# Mutating a minibinder against a Caldicellulosiruptor response regulator

The target is a response regulator receiver protein from Caldicellulosiruptor.

Target sequence: MRKITFLIVDDSPVWRRIIRKFVEEKLKGIVVAEASDGLEAINLYNKLKPNVVTMDIEMPKLDGIRAIEEILKYNKDAKVIVISSKGEEDIVRKALLKGARDFIIKDLETEKWLKKFENVMKEDKPQNTLLYNIKRYIDKFKGR

Starting binder: YPGETPEELEEKRYQNARYEARVITRIMLEMLREAFGRPDVTNADIDRMIDQVLARQDDNVRQLGKGGLMSAAQLNALMDTVMAVFFSN

Modelled complex:
């Protein structure tokens, strides 16, 4: 099985270390780079084309929403997983609406993280994302 | 060393699952508002509808807190509830 490559984006060195450890030890993935802001994330994504991006959306310099938009503009099928603190409902909602595949809470519930990441890593097509499934359900209902 | 009791851990997981369900429910309601051309449905209406949906789905949300991904069946049940709430208001 080919190892999955990751770009970790977070302005906290502590959280980058936590996520790196999770990726390497639990997911058996390869962290190809880390970024501390959205602009760096966009540049590294374009250069390295990782399979999965973890995106902290609370970053001060270039917000995570903009970074998600630019990455998905480059690759519509990019697998972006949002990482957020509890209480950031509006920002997480915006990230999902821009095409992020899922989100996790900075709560260290690593068994739940594992299930979410594994689901995203196995799904190559955006039509099986949470947002797409909601849209498809509504379209079915509305189409009458 | 004191760890969280099972009850404290279950409550924490429930609150996290509830947070996730709120995010998803808001997306569903906003997409319904747009899809059915209902600009008369205000953000305050949506807030009220979210509370109604979560009240009806409380057992589902508590089960999600016990470590599950939202299954297709659970997502459909949530979506059915969202539809019922949206069109009954």
């Amino acid at each position: 099985m080919r190892k999955i490559t990751f770009l970790i984006v977070d302005d906290s060195p502590v959280w980058r270390r936590i996520i790196r450890k999770f990726v390497e030890e639990k997911l058996k993935g390869i962290v190809v780079a880390e970024a501390s802001d959205g602009l760096e994330a966009i540049n590294l994504y374009n250069k390295l084309k990782p399979n999965v991006v973890t995106m902290d959306i609370e970053m001060p310099k270039l917000d995570g929403i903009r970074a998600i938009e630019e990455i998905l503009k480059y690759n519509k099928d990019a697998k972006v997983i949002v990482i957020s603190s509890k209480g950031e409902e509006d920002i997480v909602r915006k990230a999902l609406l821009k095409g992020a595949r899922d989100f996790i809470i900075k709560d260290l519930e690593t068994e739940k993280w594992l299930k979410k990441f594994e689901n995203v890593m196995k799904e190559d097509k955006p039509q099986n994302t949470l947002l797409y499934n909601i849209k498809r359900y509504i379209d079915k209902f509305k189409g009458r | 060393y004191p760890g969280e009791t099972p009850e404290e851990l279950e409550e924490k997981r429930y609150q996290n699952a509830r947070y996730e369900a709120r995010v998803i429910t808001r997306i569903m309601l906003e997409m319904l508002r747009e899809a059915f051309g209902r600009p008369d449905v205000t953000n305050a209406d949506i807030d009220r509808m979210i509370d109604q949906v979560l009240a009806r789905q409380d057992d589902n949300v508590r089960q999600l807190g016990k470590g599950g991904l939202m299954s297709a069946a659970q997502l459909n049940a949530l979506m059915d509830t969202v539809m019922a709430v949206f069109f009954s208001n």

All structures and outcomes here are computed predictions; none was measured.

## 1. Positions 12 and 19

The first mutant changes K to R at position 12 and Y to F at position 19, in binder helix 1. K12 grazes target D107 and E109; Y19 lies against target K86 through E89, F103 and I105, hydrogen-bonding to the E89 backbone.

Predicted binding is improved, and this becomes the template for further mutations. R12 forms salt bridges with both acids, while F19 gives up the hydrogen bond and adds target V92. Either change could be responsible.

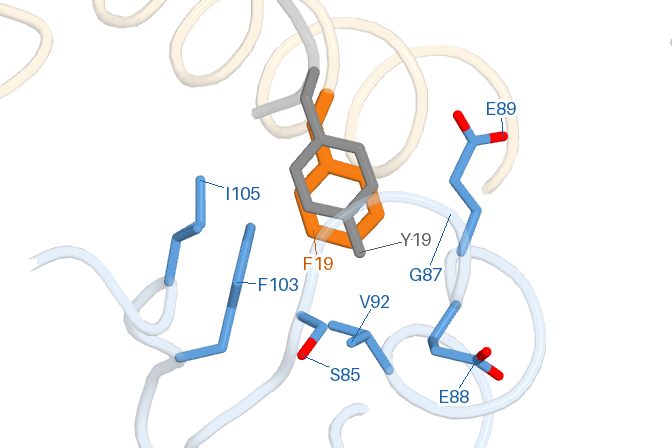
Y to F at position 19 near target E89, V92 and F103, with the old side chain gray, the new orange and target residues blue. Here and below, any dashes link polar atoms that lie close in one sampled model; only those that persist from model to model count as bonds in the text.

## 2. Position 83

M to Y at position 83 replaces a helix 3 residue resting on target Y137 and F141.

Predicted binding is unchanged, so the template stays. Y83 meets the same rings, but binder F36 and F87 lose target F141, suggesting that packing is merely redistributed.

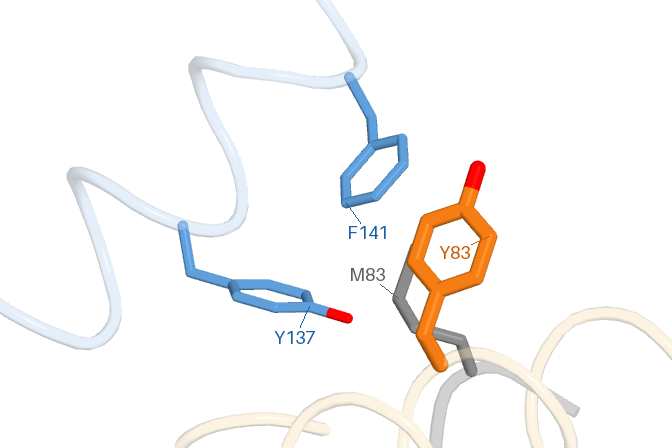
M to Y at position 83, beside target Y137 and F141.

## 3. Positions 1, 13 and 73

This mutant combines Y to P at position 1, R to E at position 13 and A to E at position 73. Y1 touches target L108, R13 pairs with target E109 near K112, and A73 has no stable partner.

Predicted affinity holds level, and none is kept. P1 and E73 make no lasting contact. E13 exchanges a like-charge neighbor, K112, for another, E109, so the lost salt bridge may have offered little net benefit.

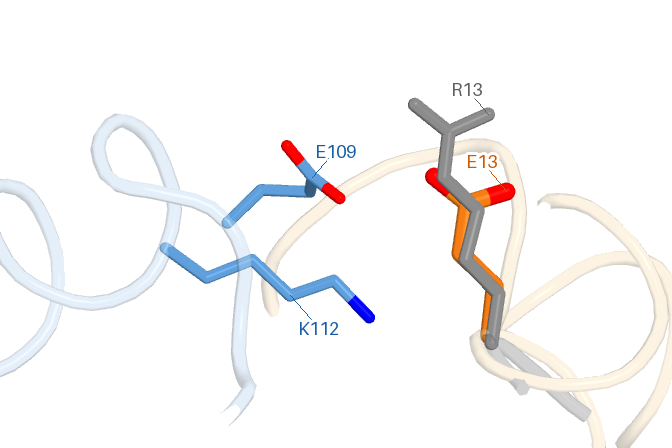
R to E at position 13, with target E109 and K112.

## 4. Position 15

Q to N at position 15 shortens an amide side chain lying against target K86.

With no change in predicted binding, the template stands. N15 hardly reaches the lysine, so that contact probably matters little.

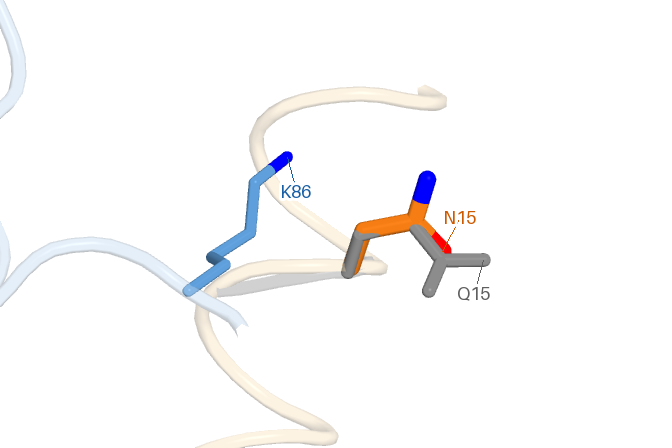
Q to N at position 15, near target K86.

## 5. Positions 26 and 79

Next come R to E at position 26 and M to Q at position 79. R26 leans on target R93 despite their shared charge; M79 covers target I134 and Y137.

The pair is predicted to weaken binding and is dropped. E26 gains a salt bridge to R93, but binder R22 loses its bridge to target E89, and Q79 loses I134. A polar amide may suit that hydrophobic patch poorly, though neither mutation is tested alone.

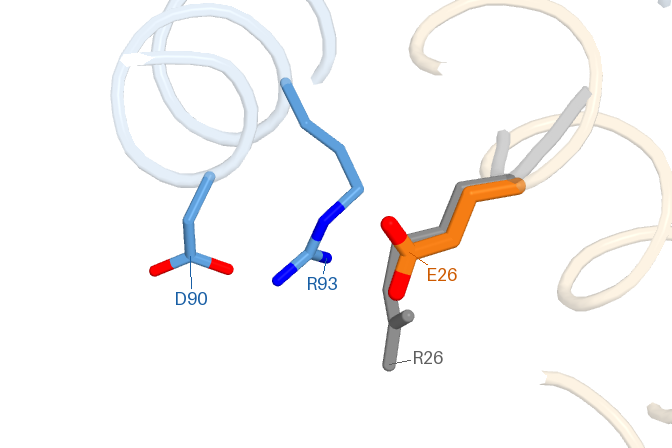
R to E at position 26, with target D90 and R93.

## 6. Positions 16, 36 and 65

The mutations are N to D at position 16, F to D at position 36 and G to L at position 65. N16 hydrogen-bonds to target K86 and D107, F36 contacts target F141 and K142, and G65 makes a backbone hydrogen bond with target K112.

Predicted affinity falls, and the template is retained. D16 pairs with K86 but sits near acidic D107, D36 only brushes K142, and L65 loses contact. Charge repulsion and lost aromatic packing are both plausible costs.

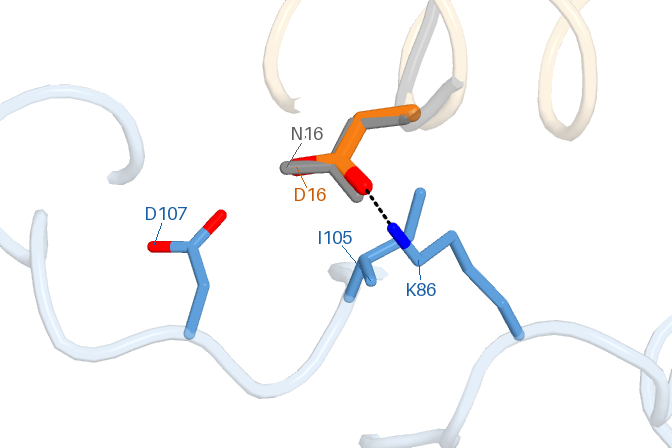
N to D at position 16, among target K86, I105 and D107.

## 7. Positions 13, 16 and 67

Here we have R to Q at position 13, N to Y at position 16 and G to E at position 67. R13 sits between target E109 and K112, N16 touches target K86, I105 and D107, and G67 currently has no steady partner.

Together they are expected to enhance affinity, giving a new template. Q13 hydrogen-bonds to E109 without putting positive charge beside K112. Y16 keeps a hydrogen bond to D107 and extends its packing to target L108, while E67 makes a backbone hydrogen bond with target K115. Any of these could contribute.

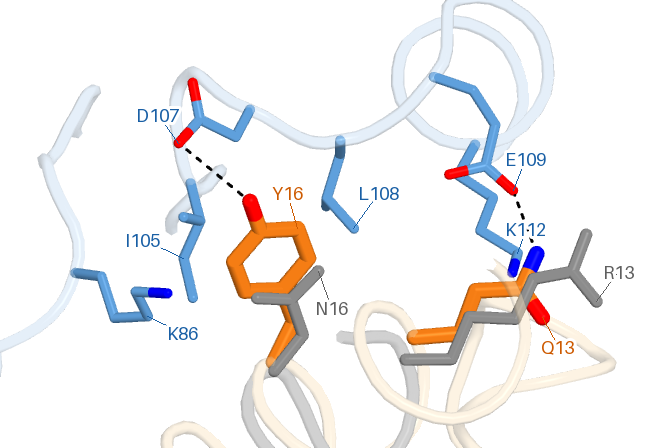
N to Y at position 16 and R to Q at position 13, near target I105, D107, L108 and E109.

## 8. Positions 19, 26 and 32

This mutant carries F to K at position 19, R to Y at position 26 and L to G at position 32. F19 nestles among target G87 through E89, V92, F103 and I105; R26 touches target R93, and L32 target I138.

Predicted binding is reduced, so all are discarded. Y26 adds a hydrogen bond to target D90, but K19 and G32 scarcely reach I105 and I138, respectively. Lost hydrophobic packing probably outweighs the gain.

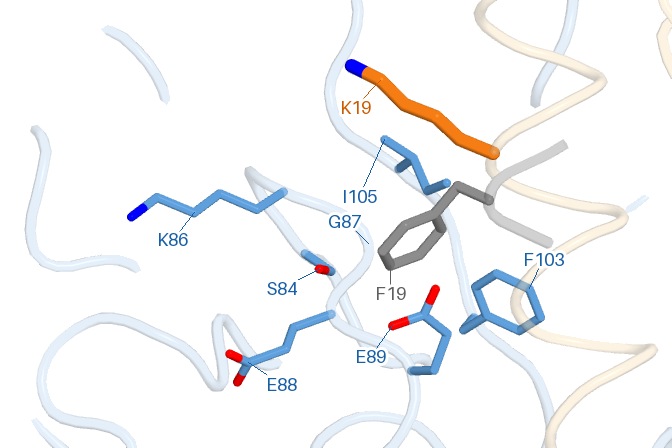
F to K at position 19, with target E89, F103 and I105.

## 9. Positions 19 and 30

F to M at position 19 replaces the same ring, while E to V at position 30 replaces an acid paired with target R93.

The combination is expected to reduce affinity and is not kept. M19 loses target E88 and V92, and V30 makes no stable contact. Binder R26 now lies close to the like charge of R93, so both looser packing and poorer charge balance may count.

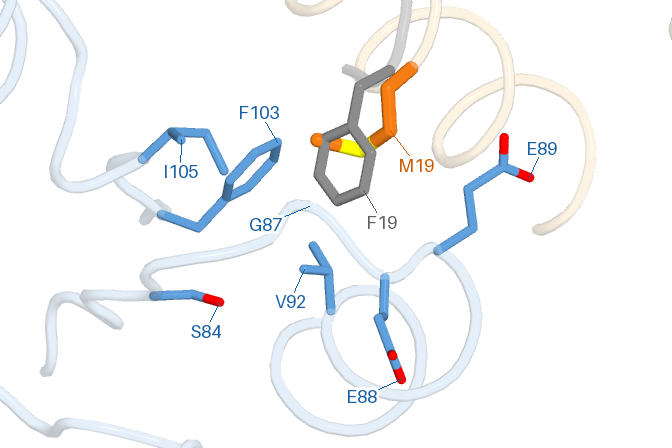
F to M at position 19, near target V92, F103 and I105.

## 10. Positions 20, 32 and 69

The changes are E to V at position 20, L to I at position 32 and L to K at position 69. E20 touches target F103 and bridges to K116, near acidic D102. L32 contacts target I138, and L69 target K116 and N119.

Predicted affinity falls, leaving the template in place. V20 keeps F103 without the salt bridge, I32 still meets I138, and K69 approaches target K115. The electrostatic changes look the likelier cause.

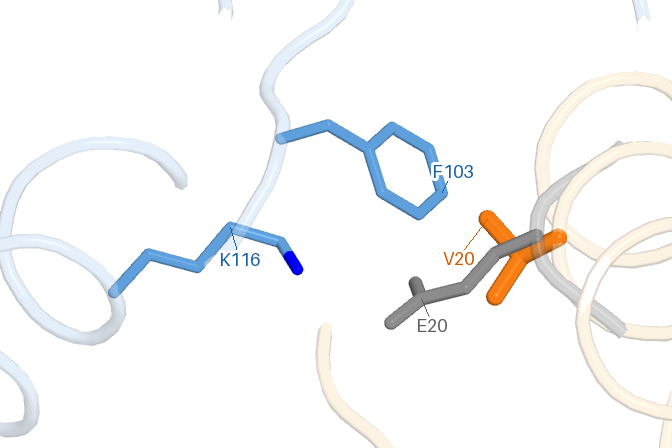
E to V at position 20, beside target F103 and K116.

## 11. Position 32

L to V at position 32 trims the side chain facing target I138.

Predicted affinity rises, and V32 enters the template. It still meets I138, while farther away binder Y1 and Q13 gain packing against target D107 and E109, respectively. The local contacts do not explain the preference for valine.

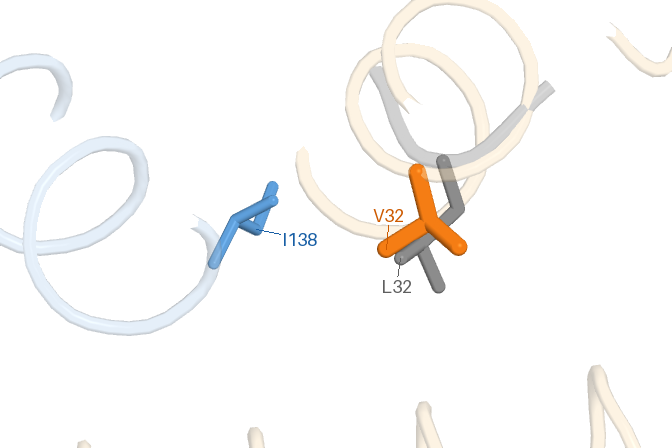
L to V at position 32, against target I138.

## 12. Positions 67 and 76

E to Q at position 67 accompanies N to V at position 76. E67 has a backbone hydrogen bond with target K115; N76 grazes target Y137.

Predicted binding is unaffected, and neither is adopted. Both contacts persist, suggesting that the backbone bond needs no acidic side chain.

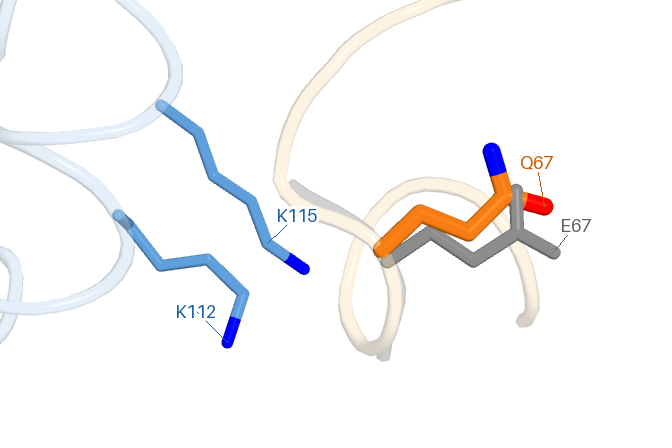
E to Q at position 67, near target K112 and K115.

## 13. Positions 20 and 67

E to P at position 20 and E to S at position 67 alter the partners of target K116 and K115, respectively.

This mutant is predicted to weaken binding and is set aside. P20 retains target F103, but both links to the lysines disappear. Proline may also distort helix 1.

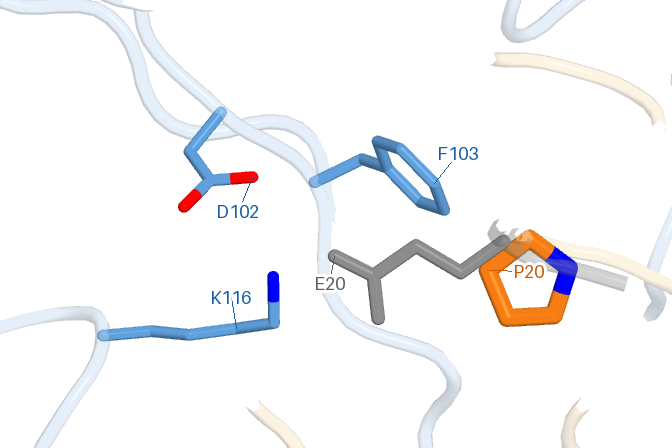
E to P at position 20, with target D102, F103 and K116.

## 14. Positions 20 and 31

E to L at position 20 again replaces the acid paired with target K116. M to W at position 31 enlarges a residue touching target I134 and K135.

Predicted binding is reduced, and the template stays. W31 additionally reaches target L97 and L131, while L20 keeps only target F103. The extra packing may not repay the lost salt bridge, or tryptophan may itself fit poorly.

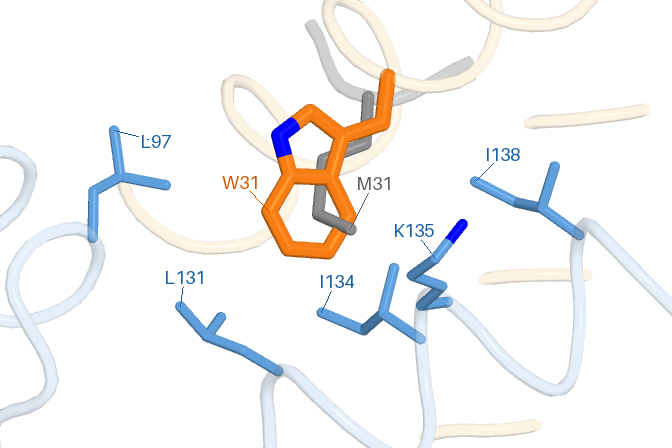
M to W at position 31, among target L97, L131, I134 and K135.

## 15. Position 69

L to V at position 69 shortens a loop residue lying on target K116 and N119.

Predicted affinity is about the same, so L69 remains. V69 contacts target K115 and K116, apparently an equivalent way to cover the lysines' hydrocarbon stems.

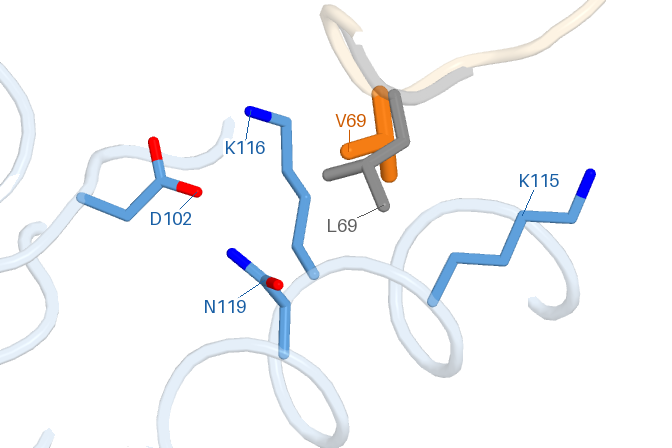
L to V at position 69, near target K115, K116 and N119.

## 16. Positions 1 and 20

Y to H at position 1 comes with E to Y at position 20. Y1 hydrogen-bonds to target D107; E20 pairs with target K116 beside D102 and F103.

Predicted binding is unchanged, and neither is carried forward. H1 preserves the D107 contacts. Y20 packs against F103 and hydrogen-bonds to D102, perhaps compensating for the salt bridge as valine, proline and leucine cannot.

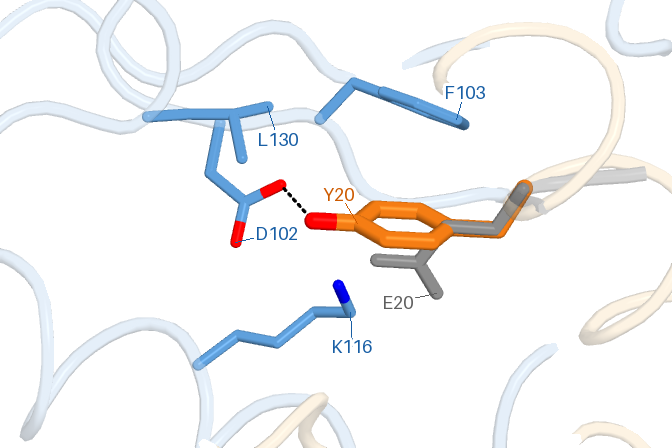
E to Y at position 20, with target D102, F103 and K116.

## What the predictions favor

The best design is mutant 11, with predicted binding far stronger than at the start. It carries R12, Q13, Y16, F19, V32 and E67.

Final binder: YPGETPEELEERQYQYARFEARVITRIMLEMVREAFGRPDVTNADIDRMIDQVLARQDDNVRQLGKEGLMSAAQLNALMDTVMAVFFSN

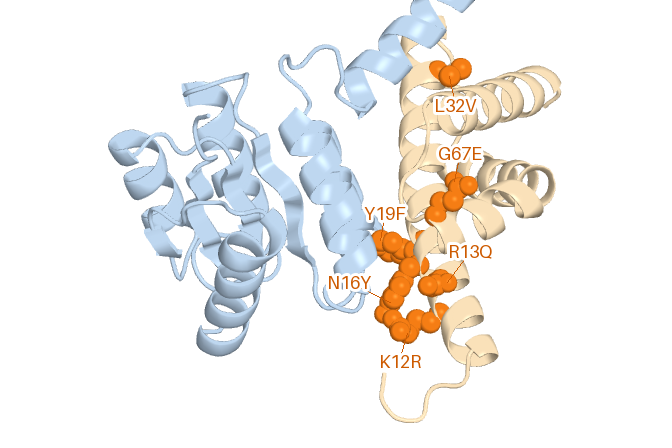
The final complex, with the target pale blue, the binder pale orange and side chains that differ from the start as orange spheres.

Binder helix 1 carries most of the interface. The predictions favor aromatic rings at position 19, against target V92, F103 and I105, and at 16, beside target D107 and L108. Hydrogen-bond donors at 12 and 13 suit target D107 and E109. Position 20 seems to need a polar partner, target K116 for glutamate or D102 for tyrosine, and an acid at 30 complements target R93.

Along target I134, Y137, I138 and F141, the favored binder surface is hydrophobic: M31, V32, F36, M79 and M83. Only V32 is shown to help alone; most other preferences are inferred from combined mutations. With that caution, the predictions argue against charged or polar replacements at 19, 36 and 79, glycine at 32, aliphatic residues or proline at 20, and lysine at 69 beside the target's own lysines.